Designing a minibinder against the reductase HsaB

The surface this binder covers is a largely hydrophobic stretch of β-strands, bordered by a helix and several loops. It belongs to HsaB, the reductase subunit of a flavin-dependent monooxygenase from Mycolicibacterium.

Target sequence: MTSGQQGAESVPRRFSSAEIKSAFGHFSTGVTIITGQSDGMPQGFTCQSFVALSMDPTYIGFCPGRSSTSWPRIRPSGAVCINILASDQEPLCRTFADRRQDRFAHVLWRPGRNGAPAFDGVLARIEANVVNEIEAGDHTIVVAEPTEFWVSPARSPLLYYRGAFGCPHDATGVGA

Starting binder, 63 residues: MDDGAVIPIPPMDIKGRFVTVFIFVNKEGELLIIILIFKKGRDQEVKEFKSLEEAEEFIEKLK

Structure prediction before any mutation:
């Protein structure tokens, strides 16, 4: 750093990794559970990184960690379901974020058209086929093409913000 | 929870391109920025940067 040019306000924009994580934690997200199957057995994990990537063609993305035990099992099938959680599904989110067994014992689910487990009671579901997986350090970026959509008209989303769960409660009512 | 935070920034439309930025912090604490670019007609580009400054410069050149 040049001492002669140093005013806190004058330095080039730089952020530490911690500052970046903190700033980005202020962007609230929905919560999903990404599901698939391995030899007919249901697999799934909680995922915050769901994103729309393109409208034409329609692509979505999500970012499994390389330490995930579920994603390597789902990957060979090439087929997923994105289960977008409703406001009353925080316990389900926590179950699929936990590495303990028996994740599927406590949710009603059926195989969707692509074979991936589709959960009851969710805000929305997207079935998709994986089209690419891009290396990204400790994660990958999975690009998928949706094949089926389903949306519940009457439910509110589960939100995640700075490590806390919430929902859109009072400002818009539930009808929005 | 898995590893360090991954926050996708909502896609930007830049001259008919859908530009999505992913910011990762690896296990050594280093930044990795991946920019996915989708253009009408299915051309996909993937760009990688190790600093926010380089990534911002790239996005500015797209504009």
């Amino acid at each position: 750093m040049t001492s002669g040019q140093q005013g806190a306000e004058s330095v080039p924009r730089r952020f530490s990794s911690a500052e970046i994580k903190s700033a980005f934690g202020h962007f609230s997200t929905g919560v999903t559970i990404i599901t698939g199957q391995s030899d007919g057995m249901p697999q799934g994990f909680t995922c915050q990184s769901f994103v729309a990537l393109s409208m034409d063609p329609t692509y979505i993305g999500f970012c499994p960690g390389r330490s995930s035990t579920s994603w390597p099992r789902i990957r060979p099938s090439g087929a997923v379901c994105i289960n977008i959680l409703a406001s009353d599904q925080e316990p389900l989110c926590r179950t699929f974020a936990d590495r303990r067994q028996d994740r599927f014992a406590h949710v009603l689910w059926r195989p969707g058209r692509n074979g991936a487990p589709a959960f009851d009671g969710v805000l929305a579901r997207i079935e998709a086929n994986v089209v690419n997986e891009i290396e990204a350090g400790d994660h990958t970026i999975v690009v998928a093409e949706p094949t089926e959509f389903w949306v519940s008209p009457a439910r509110s989303p589960l939100l995640y913000y700075r490590g806390a769960f919430g929902c859109p409660h009072d400002a818009t009512g539930v009808g929005a | 929870m898995d590893d360090g935070a991954v926050i996708p920034i909502p896609p930007m439309d830049i001259k008919g391109r859908f530009v999505t930025v992913f910011i990762f912090v690896n296990k050594e604490g280093e930044l990795l920025i991946i920019i996915l670019i989708f253009k009408k007609g299915r051309d996909q580009e993937v760009k990688e940067f190790k600093s926010l400054e380089e990534a911002e410069e790239f996005i500015e050149k797209l504009k």

All structures and binding effects described here are computed, and none has been measured. Substitutions always refer to the binder. Each variant is compared with the parent sequence, the best design so far, and its substitutions are kept only where stated.

Problem: What does Ile7Val/Pro11Ser/Phe18Lys do?

Solution: The variant ranks about level with the parent. Val7 keeps target Phe24 and adds Phe27, while loop residue Ser11 replaces packing on target Ala52 with a hydrogen bond to its backbone. Lys18 gives up the ring's packing on target Ser54 and Met55, and binder Arg42 gains a salt bridge to target Glu145. Gains and losses may cancel.

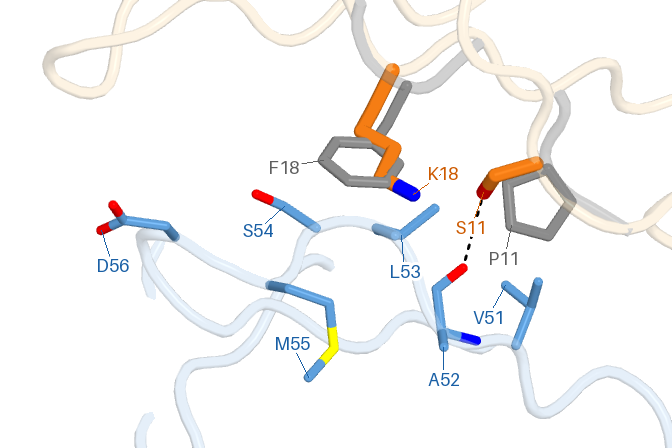
Phe18Lys and Pro11Ser near target Ala52, Ser54 and Met55, with old side chains gray, new ones orange and target residues blue. These views use one predicted model apiece and draw its polar contacts as dashes; the text follows the consensus of the predictions, so the two can differ.

Problem: How does the loop substitution Ala5Asn fare?

Solution: It gives a better predicted binder, which becomes the parent sequence. Ala5 grazes target Lys21, and Asn5 only brushes target Ile20, Phe24 and His139. The benefit may be indirect, since binder Met1 now settles against target Val31 and Cys47, and binder Asp3 against target Gln48.

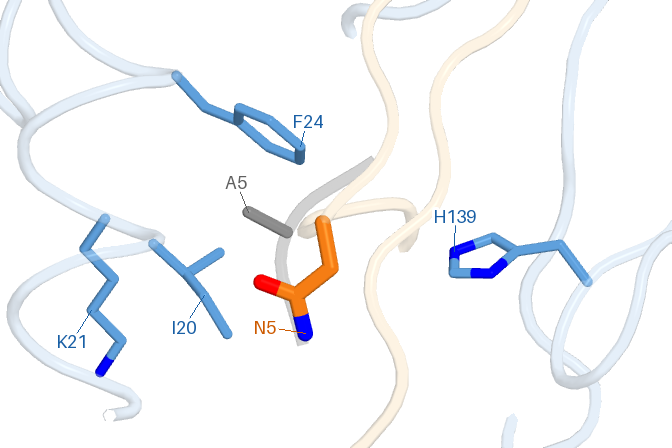
Ala5Asn with target Ile20, Lys21, Phe24 and His139.

Problem: What follows from Leu31Ile/Ile34Phe in the fourth strand?

Solution: The variant is predicted to bind worse. Position 31 moves from target Phe15 to Ser17 and Ile20. Phe34 keeps target Ile141 and adds Ile134 and Ala136, but binder Leu32 loses target Ala136, and binder Leu36 trades target Leu53 for Ile141. The larger ring may crowd its neighbors.

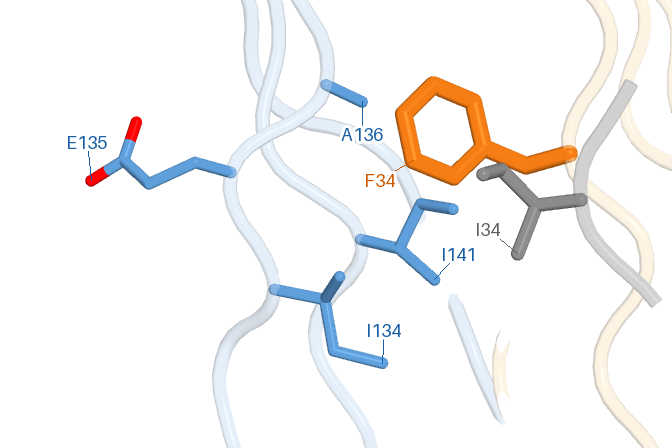
Ile34Phe with target Ile134, Ala136 and Ile141.

Problem: What happens with Phe22Arg in the third strand?

Solution: It ranks far worse. Phe22 sits among target Val51, Leu53, Cys63 and Ile141, whereas the arginine variant cannot be placed reliably. Burying a charge in this nonpolar patch is probably too costly.

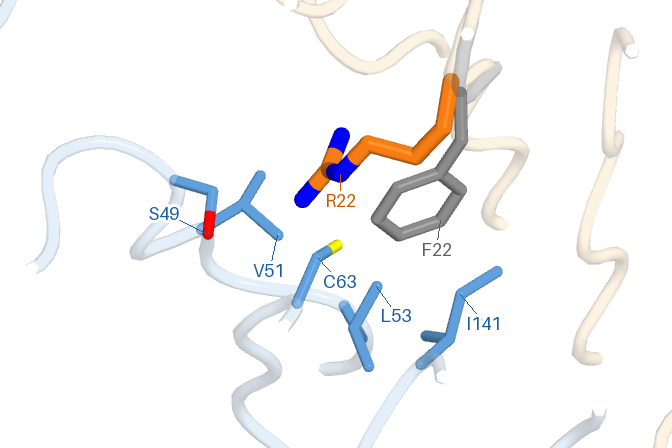
Phe22Arg laid onto the earlier pose, with target Val51, Leu53, Cys63 and Ile141.

Problem: How do the loop substitutions Asp3Arg/Pro10Gln compare with the parent?

Solution: Predicted binding is about the same. Asp3 hydrogen-bonds to target Gln48 and Ser49, while Arg3 simply rests against target Gln48 and Tyr160. Gln10 loses proline's contact with target Phe27. Neither original interaction appears essential here.

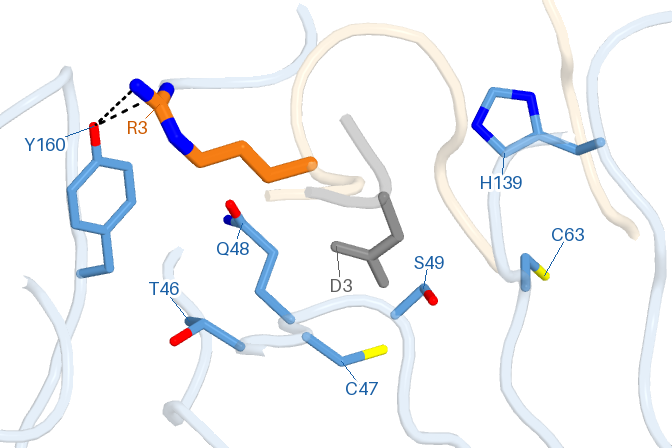
Asp3Arg with target Gln48, Ser49 and Tyr160.

Problem: What is the effect of Asp3Glu/Lys27Arg/Glu54Pro?

Solution: The combination is expected to hurt. Glu3 loses the hydrogen bonds to target Gln48 and Ser49, and binder Met1 leaves target Val31 and Cys47. Position 27 remains marginal to the interface. Position 54 has no steady contact, but proline could disturb its helix, so the cause is unresolved.

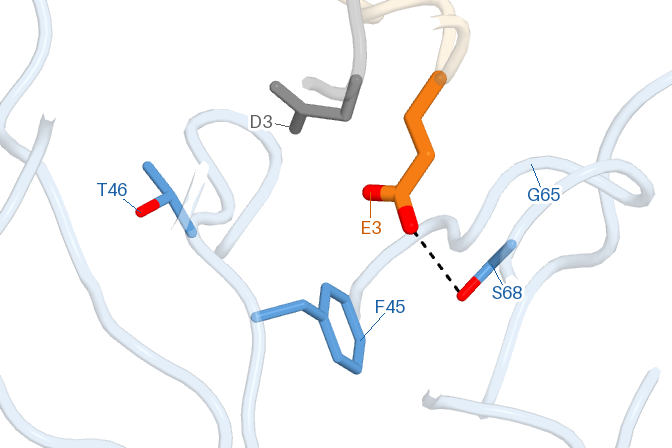
Asp3Glu, with the old binder laid onto the new pose, near target Phe45, Thr46, Gly65 and Ser68.

Problem: Where does Ile7Met/Phe22Lys/Glu54Asp rank?

Solution: It is far inferior by the score. No dependable bound arrangement emerges, so the new contacts are unknown. Lys22 is the likeliest cause, because it puts a charge where arginine alone is enough to unsettle the modelled complex.

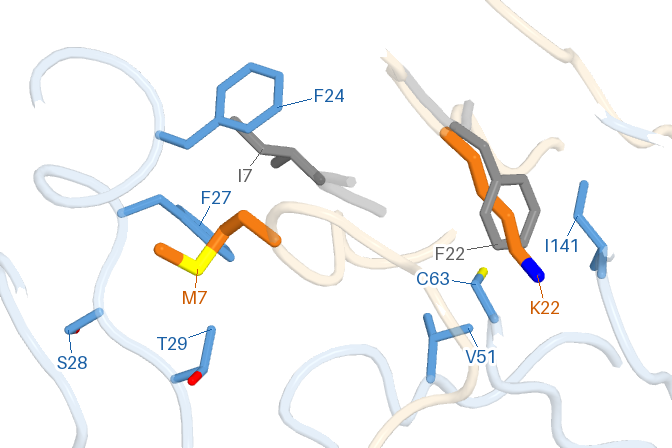
Phe22Lys and Ile7Met laid onto the earlier pose, with target Phe24, Phe27, Val51 and Ile141.

Problem: What does Glu54Gln do in the binder's helix?

Solution: The ranking hardly moves. Neither side chain holds a steady target contact, so the charge probably matters little. Elsewhere, binder Asp2 gains a backbone hydrogen bond to target His139.

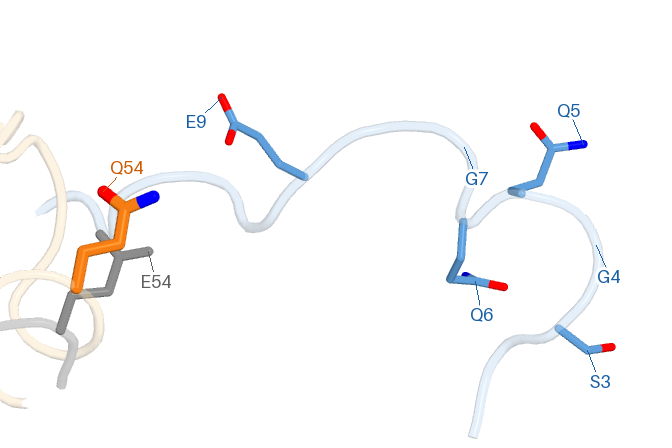
Glu54Gln with target Gln5, Gln6 and Glu9.

Problem: How does Glu30Asn/Glu53Ile fare?

Solution: It is a comparable predicted binder. Asn30, in the fourth strand, turns a glancing contact with target Arg14 into a hydrogen bond, perhaps worth little in competition with water. Helix position 53 makes no lasting contact with either side chain.

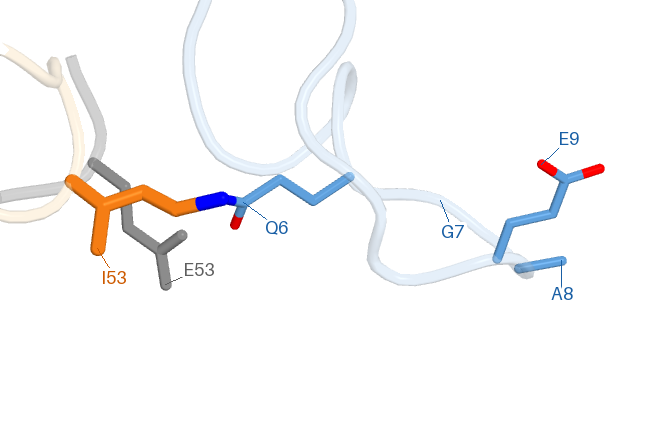
Glu53Ile with target Gln6, Ala8 and Glu9.

Problem: What comes of the strand substitutions Ile7Met/Phe24Leu/Leu36Ala?

Solution: The variant is about equal by the score. Met7 retains target Phe24 and Phe27. Binder Leu24 keeps target Ala136 and His139 but loses Cys63 and Ile141, and Ala36 lets go of target Leu53 and Ile134. Although binder Ile34 gains target Ala136, the contacts do not readily explain this tolerance.

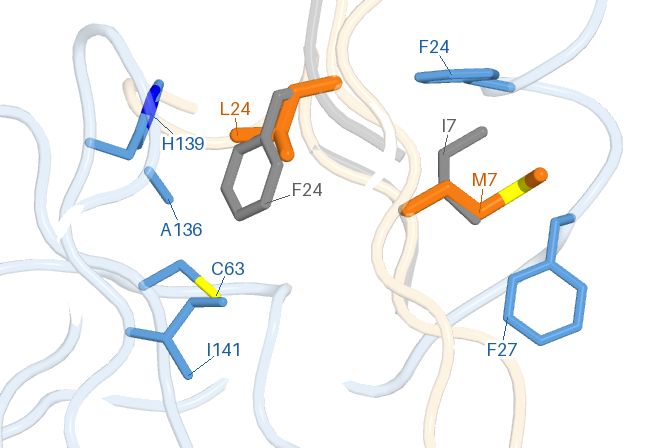
Phe24Leu and Ile7Met with target Phe24, Phe27, Ala136 and His139.

Problem: What is the effect of Met1Phe/Glu28Lys/Phe38Leu?

Solution: This variant ranks better and becomes the parent sequence. Like methionine, Phe1 contacts target Val31, Thr46, Gln48 and Tyr160, but it exchanges Cys47 for Cys93, Ala97 and Phe165, suggesting a pocket suited to a ring. Lys28 stays peripheral. In the fourth strand, Leu38 keeps target Leu53 and Tyr59 while releasing Ser54 and Val143, and binder Arg42 gains a hydrogen bond to that tyrosine. This comparison cannot apportion the credit.

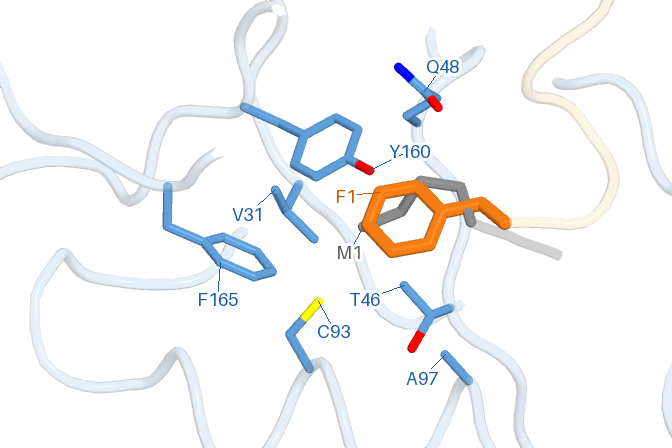
Met1Phe with target Val31, Cys93, Ala97, Tyr160 and Phe165.

Problem: What do the loop substitutions Gly4Pro/Pro11Tyr do?

Solution: The variant is predicted to bind far better, and both are carried forward. Pro4 lies against target Phe24, which glycine only skims, and Tyr11 adds target Ser54 to Ala52 and Leu53. Binder Asp3 moves from target Cys47 and Gln48 to touch Gly25 and hydrogen-bond with Lys21 and Gly163. A stiffer loop and a broader aromatic surface may both contribute.

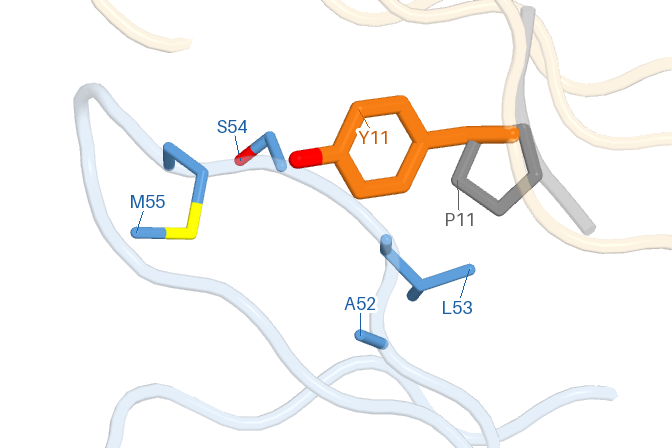
Pro11Tyr with target Ala52, Leu53, Ser54 and Met55.

Problem: How does Asp3Glu/Leu32Arg compare?

Solution: It is a poorer predicted binder. Glu3 keeps aspartate's contacts and adds target Arg162, while Arg32, like leucine, lies on target Ala136. The contacts do not explain the decline, though a charge beside that nonpolar strand residue could be unfavorable.

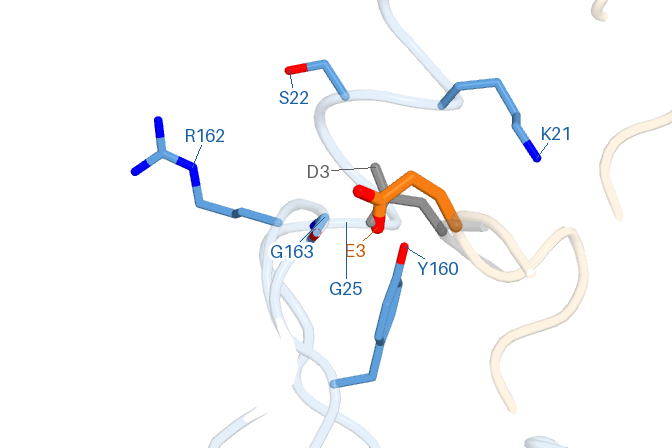
Asp3Glu with target Lys21, Gly25, Arg162 and Gly163.

Problem: What happens when Leu38Phe restores the starting residue?

Solution: The reversal is expected to hurt. The ring regains target Ser54 and Val143, yet binder Phe1 loses target Phe165, and binder Asp3 loses target Lys21 and Gly25. Extra bulk here may shift the binder at the expense of its N-terminal contacts.

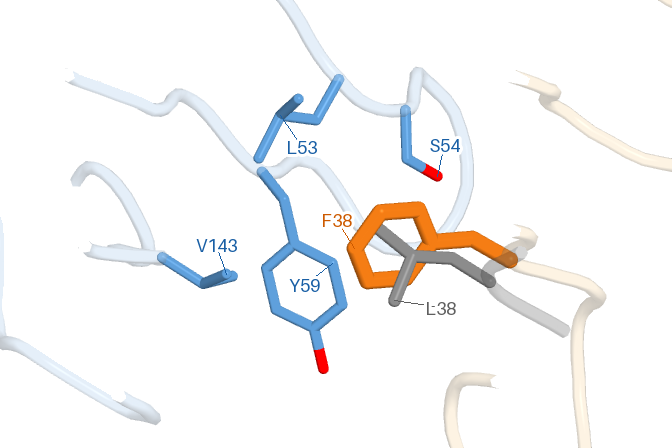
Leu38Phe with target Leu53, Ser54, Tyr59 and Val143.

Problem: Where does Gly29Lys/Leu38Ala, in the fourth strand, rank?

Solution: It ranks far worse. Lys29 makes a backbone hydrogen bond to target Ser17, which glycine only grazes, but Ala38 loses target Leu53 and Tyr59. Binder Asn5 also loses a hydrogen bond to target His139. Alanine may be too short, or position 29 may need glycine's backbone freedom.

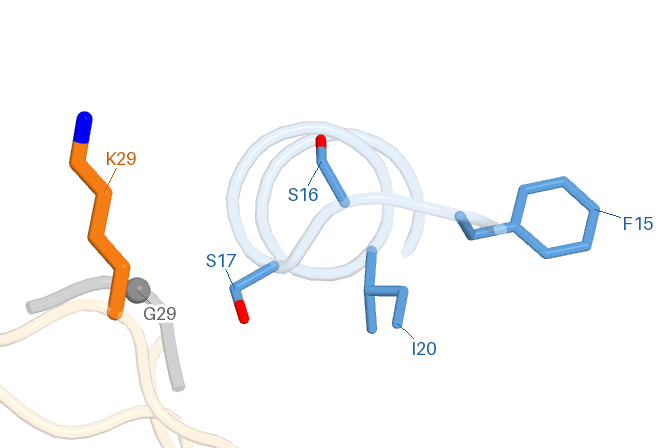
Gly29Lys with target Phe15, Ser16, Ser17 and Ile20.

Problem: What does Pro4Ile do in the N-terminal loop?

Solution: The result is a far poorer predicted binder. Position 4 moves from target Phe24 to Tyr160, binder Asp3 swings from target Lys21 and Gly25 back to Cys47 and Gln48, and binder Phe1 loses target Val31. Proline probably sets the loop's shape in a way hydrophobicity alone cannot.

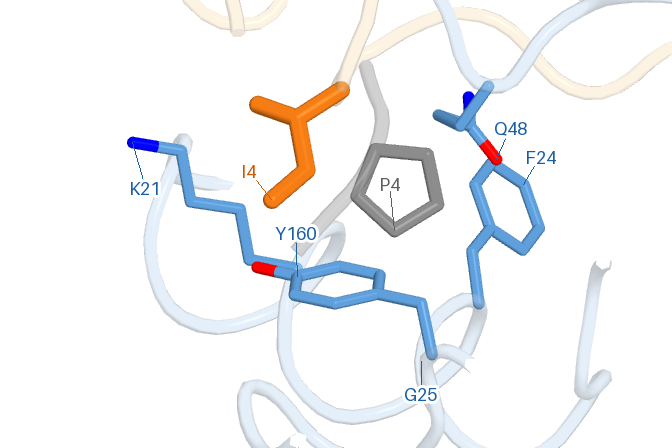
Pro4Ile with target Lys21, Phe24, Gln48 and Tyr160.

Problem: How does Met12Gln in the second strand fare?

Solution: Predicted binding is essentially unchanged. Neither residue steadily engages the target, which probably explains why a polar replacement is tolerated.

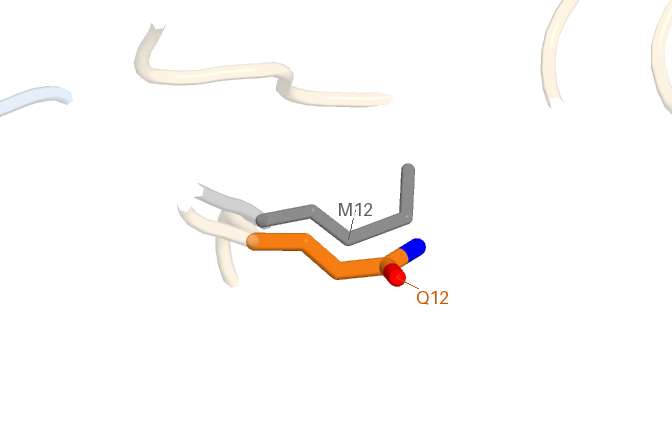
Met12Gln, with no target residue near enough to draw.

Problem: What follows from the strand substitutions Ile9Leu/Ile34Val/Gln44Pro?

Solution: The variant is inferior by the score. Leu9 gains only a faint touch on target Val51, and Val34 retains target Ile141. Pro44 loses glutamine's hydrogen bond to target Asn132 and may distort its strand. Binder Phe1 also loses target Val31 and Ala97, and no single cause is isolated.

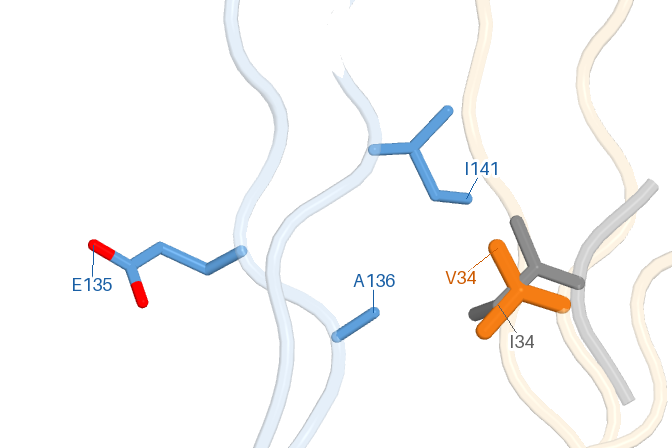
Ile34Val with target Glu135, Ala136 and Ile141.

The best design overall carries Met1Phe/Gly4Pro/Ala5Asn/Pro11Tyr/Glu28Lys/Phe38Leu. It is predicted to bind far better than the start, with a confidently modelled interface.

Final sequence: FDDPNVIPIPYMDIKGRFVTVFIFVNKKGELLIIILILKKGRDQEVKEFKSLEEAEEFIEKLK

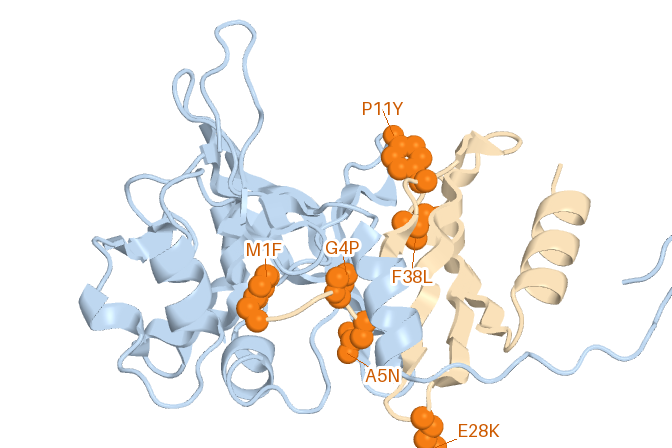
The whole final complex, with the target pale blue, the binder pale orange and side chains that differ from the start as orange spheres.

The predictions favor a hydrophobic sheet face centered on binder Phe22, covering target Val51, Leu53, Cys63 and Ile141. They prefer proline to isoleucine at binder position 4, asparagine to alanine at 5, and the medium-sized leucine to phenylalanine at 38. Aromatic residues at 1 and 11 extend the interface, although their gains appear only alongside other substitutions.

Above all, the predictions argue against positive charge at binder position 22. Glutamate at 3, arginine at 32, resizing Ile34, lysine at 29 with alanine at 38, and proline at 44 or 54 all occur in poorer-ranking combinations and merit caution. Binder positions 12 and 53 appear tolerant. Added contacts seem most useful when they leave the nonpolar center intact and the N-terminal loop seated against the target.